# A nanobody against a bacterial HTH gntR-type domain-containing protein

Target sequence: MSGNRKAPIYVQLAETIKGRILRNEYRTGELISSAKDIEKEFEVSAITVRKATNILVQEGYLSSKQGIGTRVTRRPDDLAELKLSGNFWDWVDSALTRHLKPETHILEIVTVPCPKRIGELLKIKDDELIWRMKRVRKINGQPASFIVNHASLNLMAGVSEKHFSKQSFLNVFRDHCGVKLSGVEQSVWATVADIDISKKLEVDFGDPVFLVENTYLDSSQNPVEVSCFYFRGDKYVYKTKISF

Starting nanobody: DVQLVESGGGLVQPGGSLRLSCAASGRTEDILAMGWFRQAPGKAREFVVAILVSTSSGDAVSLEGRFTISRDNAKNTVYLQINSLRPEDTAVYYCASWDIRSSGGRWRRNEPDYWGQGTLVTVSS

The two are predicted to dock like this:
């Protein structure tokens, strides 16, 4: 195995400060801790602090003004909230339509060997073919999410790409597949962009993403479709409210 | 019954491109999906890509973006576009189809209902 490569200290510090910005410990427009305070807190040199803050200036998270300090310029409050309450497709449409004009681009619709995980979720053997669609959803011309759908061939036999350009996936199910959905089993994963995801989302390899994996159930509790949504971690926050 | 006729194979240089065609005839209304396999010298036949025939004029991408399947509804024809050809892509390419009434309502990857005779693609160095 190649040696254990740790990122340089200034990169680690930059990611630490960025995490504080994203968690709203430094609000947009607020000055971050002074360079001397950062040196003391993290036990690093002035050069290390300067390198770290320069990375975040170049990434658009910070700006510096002589004699004033270093200010947060990226607004954590601009993150789109993903509220996973009720109907998932209503949540996605609602979260994206606030004052933005989302568009969905179909990348492929193919018949493929059933992937092992998908087969476990749908109870389809791995020597069988399955329907797969890949899409990118854009906001203001920029990719925001990458979406992969899997369903059985017979369920999708009468469905074409034209149906998905005009309707949500749920409406296509109801109107063209004859399926009444009764529930979803949802898993949310923290992950990073691999080569394929980074190309689809136009982010760097290794950038944070989160995966929402929905297994939709029909009225008899049979799994009928698996939707995998890869969301950019720099554009979305998952938010829920649990009452007692 | 269904007959599948491939065409478009040939000799091509590395980095080149080729488009294979497969025309379906006979009882084409019975076809659920059409696709491609390939068999390199000394190797087992392997699945490449397939598409539902209900996917009318859309394109599909497979194999790290080098292979694209598409369909022409009016001609009952599927195409395999092969780009950035490499010597390891040398194989006989077979068209295959799966009927809507295939056994038990299961469409096994390696058990299409009909095969074409194949078309040879040779990538020379």
């Amino acid at each position: 195995m190649s040696g254990n490569r740790k990122a340089p200290i200034y990169v680690q510090l930059a990611e630490t400060i960025k995490g504080r910005i994203l968690r709203n410990e430094y609000r947009t427009g607020e000055l971050i801790s002074s360079a001397k305070d950062i040196e003391k807190e993290f036990e690093v040199s002035a050069i290390t602090v300067r390198k770290a803050t320069n990375i975040l200036v170049q990434e658009g998270y910070l700006s510096s003004k002589q004699g004033i300090g270093t200010r947060v310029t990226r607004r954590p409050d601009d993150l789109a909230e993903l509220k996973l309450s009720g109907n998932f497709w209503d949540w996605v449409d609602s979260a994206l339509t606030r004052h933005l004009k989302p568009e969905t681009h179909i990348l492929e619709i193919v018949t493929v060997p059933c992937p092992k995980r998908i087969g476990e979720l749908l109870k389809i053997k791995d020597d069988e073919l399955i329907w797969r669609m890949k899409r990118v959803r854009k906001i203001n011309g920029q990719p925001a999410s990458f979406i992969v759908n899997h369903a059985s061939l017979n369920l999708m036999a009468g469905v074409s790409e034209k149906h998905f350009s005009k309707q949500s996936f749920l409406n296509v199910f109801r109107d063209h597949c004859g399926v009444k959905l009764s529930g979803v089993e949802q898993s949310v994963w923290a992950t990073v962009a691999d080569i394929d995801i980074s190309k689809k989302l136009e982010v760097d390899f290794g950038d944070p993403v989160f995966l929402v994996e929905n297994t939709y159930l029909d009225s008899s509790q049979n799994p009928v479709e698996v939707s995998c949504f890869y969301f950019r971690g720099d554009k979305y926050v998952y938010k829920t409210k649990i009452s007692f | 019954d269904v007959q599948l006729v491939e065409s478009g194979g040939g000799l091509v240089q590395p980095g080149g491109s080729l488009r294979l065609s497969c025309a379906a005839s006979g009882r084409t209304e019975d076809i659920l999906a059409m696709g491609w396999f390939r068999q390199a010298p000394g190797k087992a036949r392997e699945f490449v890509v397939a598409i539902l025939v209900s996917t009318s004029s859309g394109d599909a991408v497979s194999l790290e973006g080098r292979f694209t399947i598409s369909r022409d509804n009016a001609k009952n024809t599927v195409y395999l576009q092969i780009n950035s050809l490499r010597p390891e892509d040398t194989a006989v390419y077979y068209c295959a189809s799966w009927d809507i009434r295939s056994s038990g309502g299961r469409w096994r990857r390696n058990e299409p209902d009909y095969w074409g005779q194949g078309t040879l693609v040779t990538v020379s160095s």

The site combined target strands around Thr111 and Leu129, an acidic loop at Asp127 and Glu128, and a partly helical stretch from Leu153 to Glu161. The binder's CDR2 reached from Thr111 to Glu161, while CDR3 lay along the acidic loop.

All structures and binding outcomes here were predicted in silico, and none was measured. Numbering is sequential along each chain and follows no antibody scheme. Each candidate carried mutations in the parent sequence, the best binder up to that point.

## CDR2 and the neighbouring loops

The Ile51Ala+Gly58Arg candidate was predicted to bind less strongly than the starting sequence, which remained the parent. Ile51 had grazed target Ile109 and Thr111, whereas alanine grazed only Thr111. Gly58 had brushed target Glu161, but arginine found no lasting partner despite its complementary charge. Binder Leu32 also lost its packing against Ala157, and binder Ser56 its hydrogen bond to Glu161, suggesting that the loops had shifted.

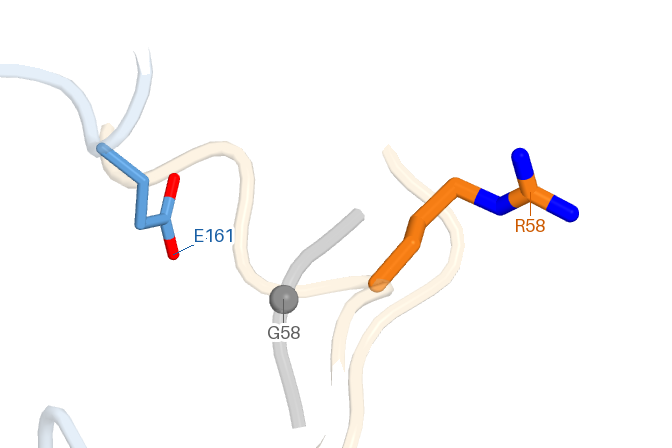
Gly58Arg near target Glu161, with the old residue in gray, the new side chain in orange and the target in blue. Only one of the repeated predictions is pictured each time, with dashes for its possible hydrogen bonds; some don't hold up in repeat predictions, and the text doesn't count them.

Predicted affinity fell sharply after Ser56Ile+Trp107Met, and the parent was kept. Ser56 had hydrogen-bonded to target Glu161, while Trp107 had rested against target Leu153 and Asn154 and paired its backbone with Leu129. The candidate could not be placed reliably, so its contacts were unknown. Losing either the hydroxyl or the broad aromatic ring could have been responsible.

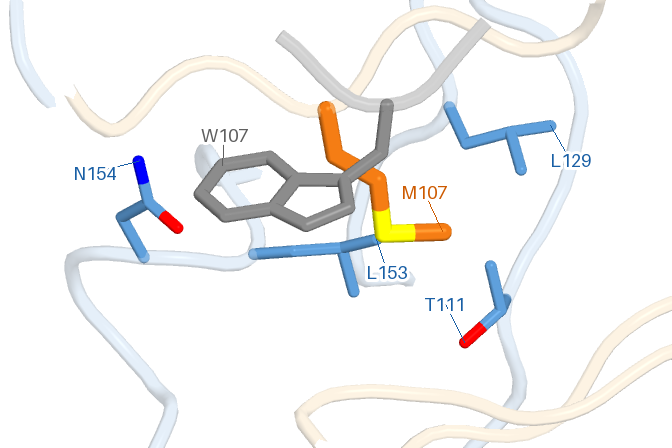
Trp107Met with target Thr111, Leu129, Leu153 and Asn154.

Leu32Ile+Ala50Ser was a large setback for modelled binding and was dropped. In CDR1, Leu32 had packed against target Leu153 and Ala157. Ala50 had sat against target Thr111, their backbones hydrogen-bonded. No dependable complex emerged. Moving the branch at position 32 or adding a hydroxyl at 50 may have spoiled a close fit.

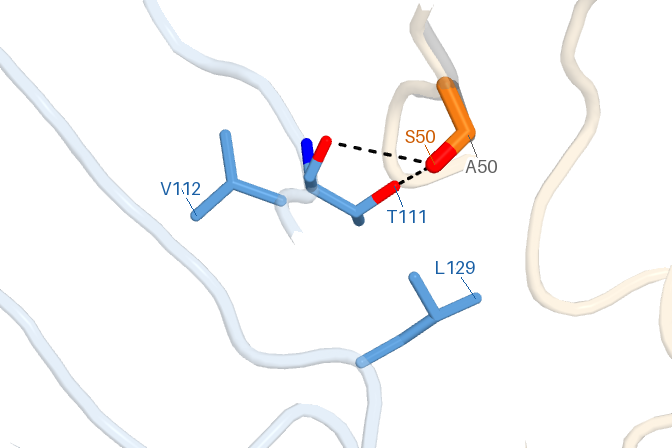
Ala50Ser with target Thr111, Val112 and Leu129.

The Ser54Arg+Ser56Thr candidate was expected to bind more weakly than the parent and was set aside. Ser54 had hydrogen-bonded to the target backbone at Ala157 and Val159 and lain against Gly158; arginine merely skimmed Ala157. Thr56 packed against target Ser160 but lacked serine's bond to Glu161, although it also has a hydroxyl. The lost hydrogen bonds probably outweighed the new packing.

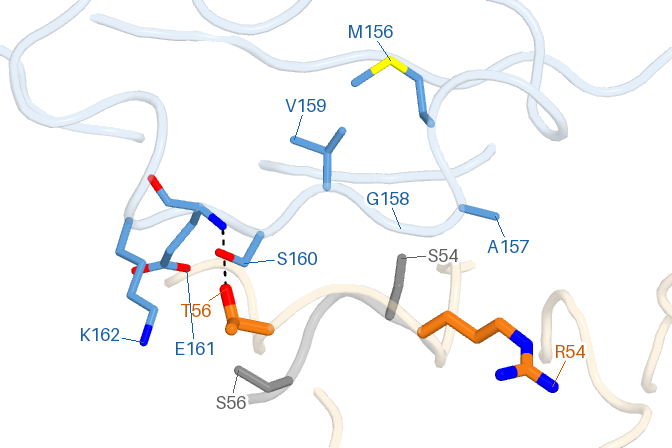
Ser54Arg+Ser56Thr along the target stretch from Met156 to Lys162.

Computed affinity dropped steeply with Leu52Ser, leaving the parent unchanged. Leu52 had nestled against target Trp131, Leu153 and Met156, and with serine there was no trustworthy binding geometry. This lone mutation suggested that a small polar side chain could not cover that hydrophobic patch.

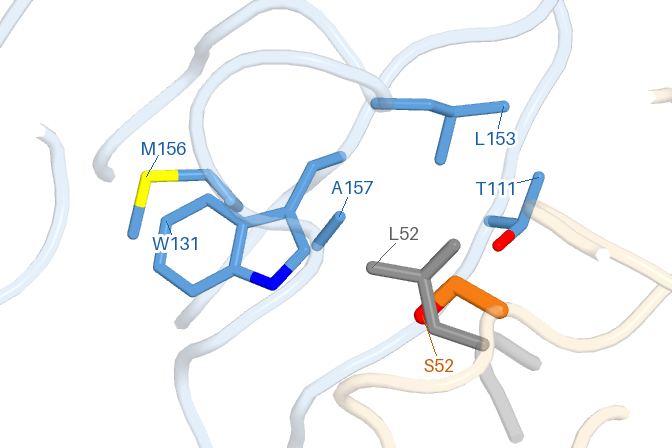
Leu52Ser facing target Trp131, Leu153 and Met156.

Ile51Pro was a major predicted setback and was discarded. Isoleucine had made only glancing contact with target Ile109 and Thr111, yet the proline candidate could not be positioned with confidence. Those contacts hardly explained the loss. Proline restricts the backbone and lacks an amide hydrogen, so it may have distorted the segment carrying binder Ala50 and Leu52.

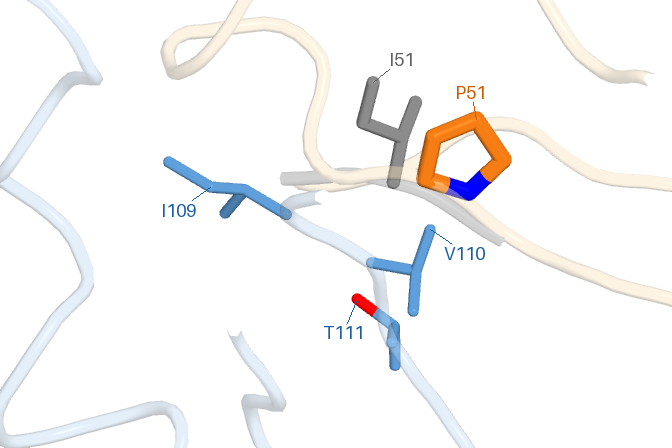
Ile51Pro beside target Ile109, Val110 and Thr111.

The Ala50Asn candidate was predicted to bind far less strongly, so the parent stood. No reliable arrangement replaced alanine's packing and backbone bond with target Thr111. Paired backbones can leave little room, and asparagine was plausibly too bulky, a reading compatible with the earlier candidate containing Ala50Ser.

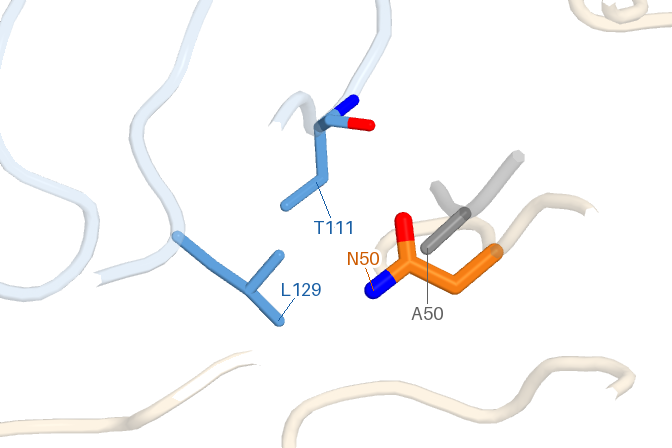
Ala50Asn with target Thr111 and Leu129.

Modelled affinity decreased greatly following Ser54Pro+Thr55Leu, and neither mutation was retained. Ser54 had bonded to the target backbone, while Thr55 had only brushed target Ile109 and Glu161. The new complex was too uncertain to interpret. Proline removed a bonding hydroxyl, a possible cause, but leucine's contribution could not be separated.

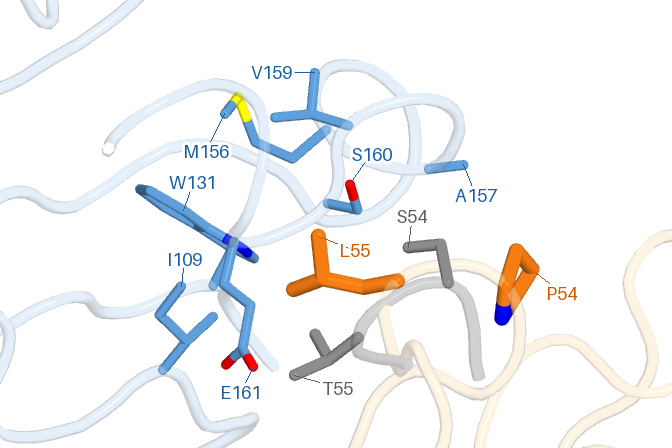
Ser54Pro+Thr55Leu near target Ile109, Ala157, Val159 and Glu161.

Ser54Thr+Ser57Pro was a severe setback for computed binding and was also dropped. The parent had used Ser54 to bond with target Ala157 and Val159, and the Ser57 backbone to bond with Glu161. The candidate had no convincing placement. Threonine's extra methyl may have crowded the target loop, or proline may have disrupted the backbone bond.

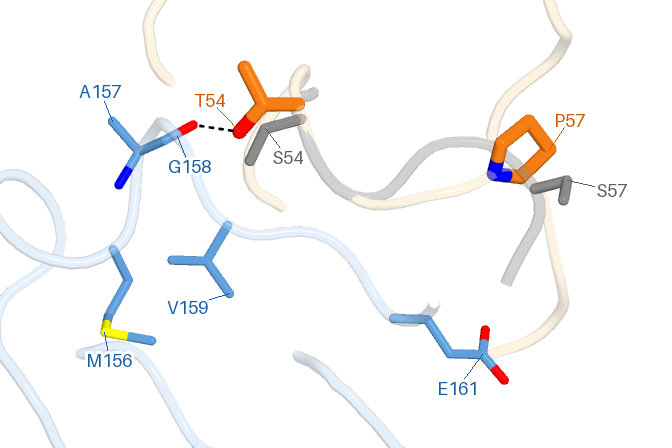
Ser54Thr+Ser57Pro near target Ala157, Gly158, Val159 and Glu161.

The Leu52Glu candidate was expected to bind much more weakly and did not replace the parent. Its position on the target was unresolved, but glutamate in leucine's place would bring a charge against target Trp131, Leu153 and Met156. Together with Leu52Ser, this pointed to a need for hydrophobic bulk.

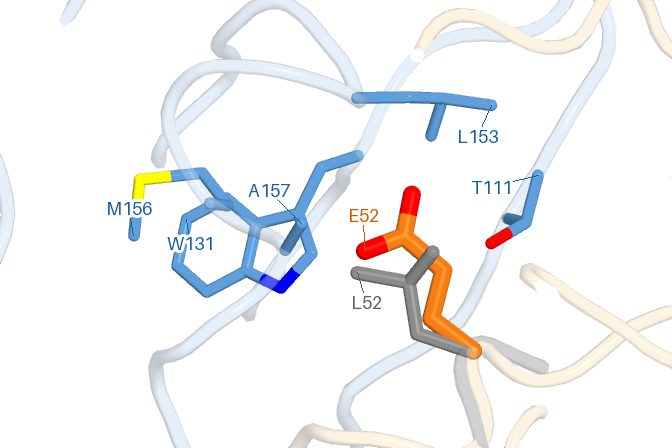
Leu52Glu overlaid on the parent's pose, with target Trp131, Leu153 and Met156.

Predicted affinity increased with Thr55Val+Ile100Arg, which became the parent sequence. Thr55 had only skimmed target Ile109 and Glu161, whereas valine packed against Ile109. Valine has threonine's shape with a methyl replacing the hydroxyl, which plausibly suited this nonpolar neighbour. In CDR3, Ile100 had lacked a consistent partner, and arginine lightly touched target Ala157. Neither mutation was tested alone, so the gain belonged to the pair.

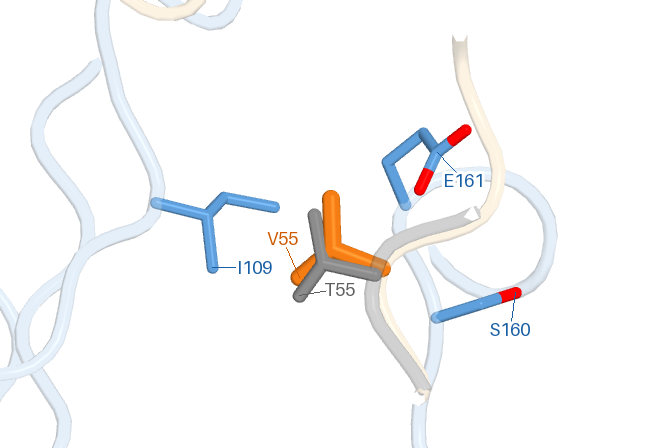
Thr55Val with target Ile109, Ser160 and Glu161.

## CDR3 at target Glu128

Introduced into this new parent, Arg106Trp was a large predicted setback and was not kept. Arg106 had packed against target Lys125 and Glu128, forming a salt bridge with the glutamate despite the lysine's like charge. Tryptophan yielded no dependable complex, possibly because its bulky neutral ring could not replace that bridge.

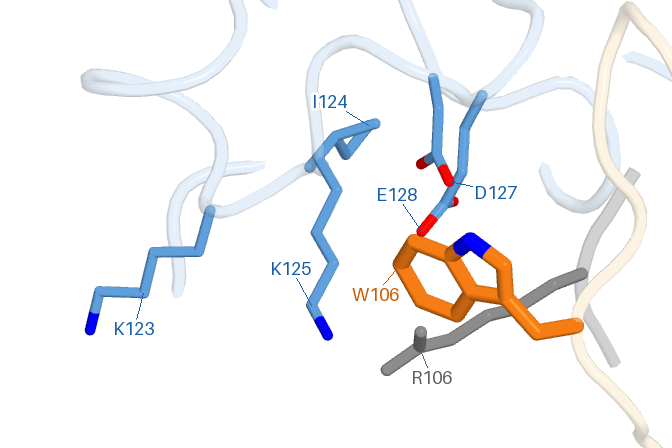
Arg106Trp overlaid on the parent's pose, with target Lys125, Asp127 and Glu128.

## CDR1 and the base of CDR2

The Leu32Ile+Ala50Val candidate was computed to bind far less strongly, and the parent stayed. Leu32 had contacted target Leu153 and Ala157, and Ala50 had paired with Thr111; the new contacts could not be established. Every candidate enlarging position 50 had fared badly, whether the replacement was polar or not, suggesting limited space. Leu32Ile was never isolated, so its own effect remained unknown.

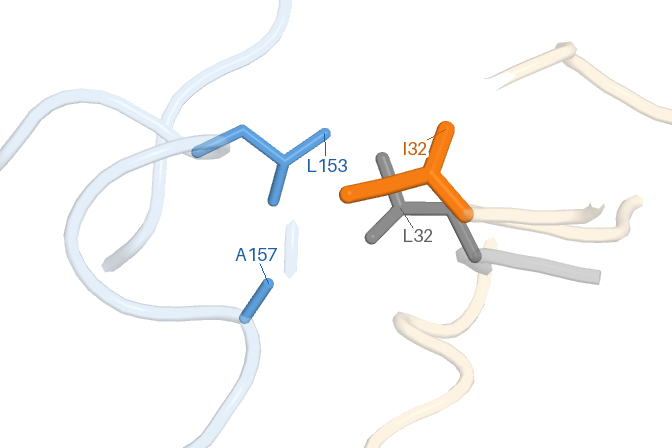
Leu32Ile beside target Leu153 and Ala157.

## CDR3 at target Asp127

Modelled affinity rose following Arg109Tyr, and the mutation was carried forward. Arginine had packed against target Pro113 and Leu129 and paired its backbone with Asp127, without forming a salt bridge. Tyrosine preserved these contacts and added packing against Asp127. Its ring probably suited a position that relied more on surface contact than on charge.

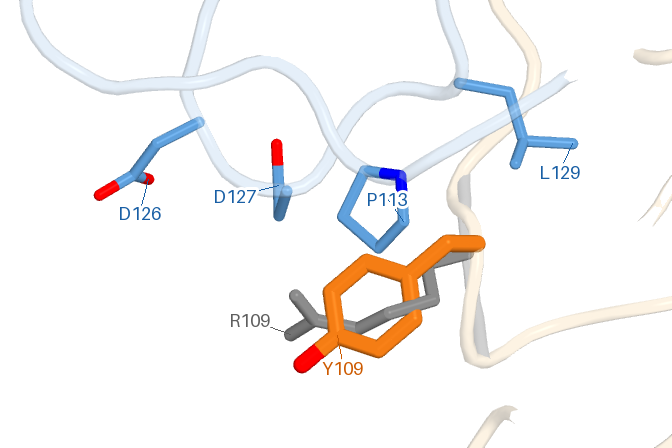
Arg109Tyr with target Pro113, Asp126, Asp127 and Leu129.

## The whole interface

The best design carried Thr55Val+Ile100Arg+Arg109Tyr. It was predicted to bind far better than the start, with a confidently modelled interface.

Final sequence: DVQLVESGGGLVQPGGSLRLSCAASGRTEDILAMGWFRQAPGKAREFVVAILVSVSSGDAVSLEGRFTISRDNAKNTVYLQINSLRPEDTAVYYCASWDRRSSGGRWRYNEPDYWGQGTLVTVSS

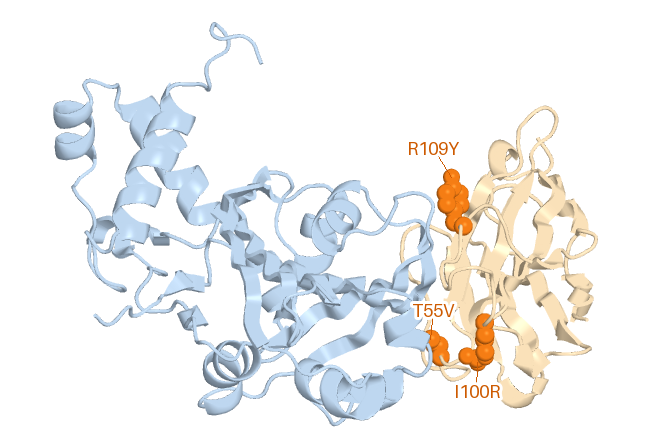
The final complex, with the target pale blue, the binder pale orange and the side chains of Thr55Val+Ile100Arg+Arg109Tyr as orange spheres.

In CDR2, the predictions favored a small alanine at 50 against target Thr111, a hydrophobic leucine at 52, and serines at 54 and 56 bonding to the target backbone and Glu161, respectively. Nonpolar Val55, beside target Ile109, was favored in combination with Arg100.

In CDR3, they favored arginine at 106 opposite target Glu128 and tyrosine at 109 against target Pro113 and Leu129. Binder Trp107 supplied packing and backbone pairing, though it was never mutated alone. Binder Phe47 and Trp98 also covered Leu129, and binder Arg108 formed a salt bridge with Asp127, but these positions went untested.

The predictions argued against polar residues at 52, extra bulk at 50 and trading away the salt bridge at 106, and against candidates that removed CDR2's hydrogen bonds or put proline into that loop.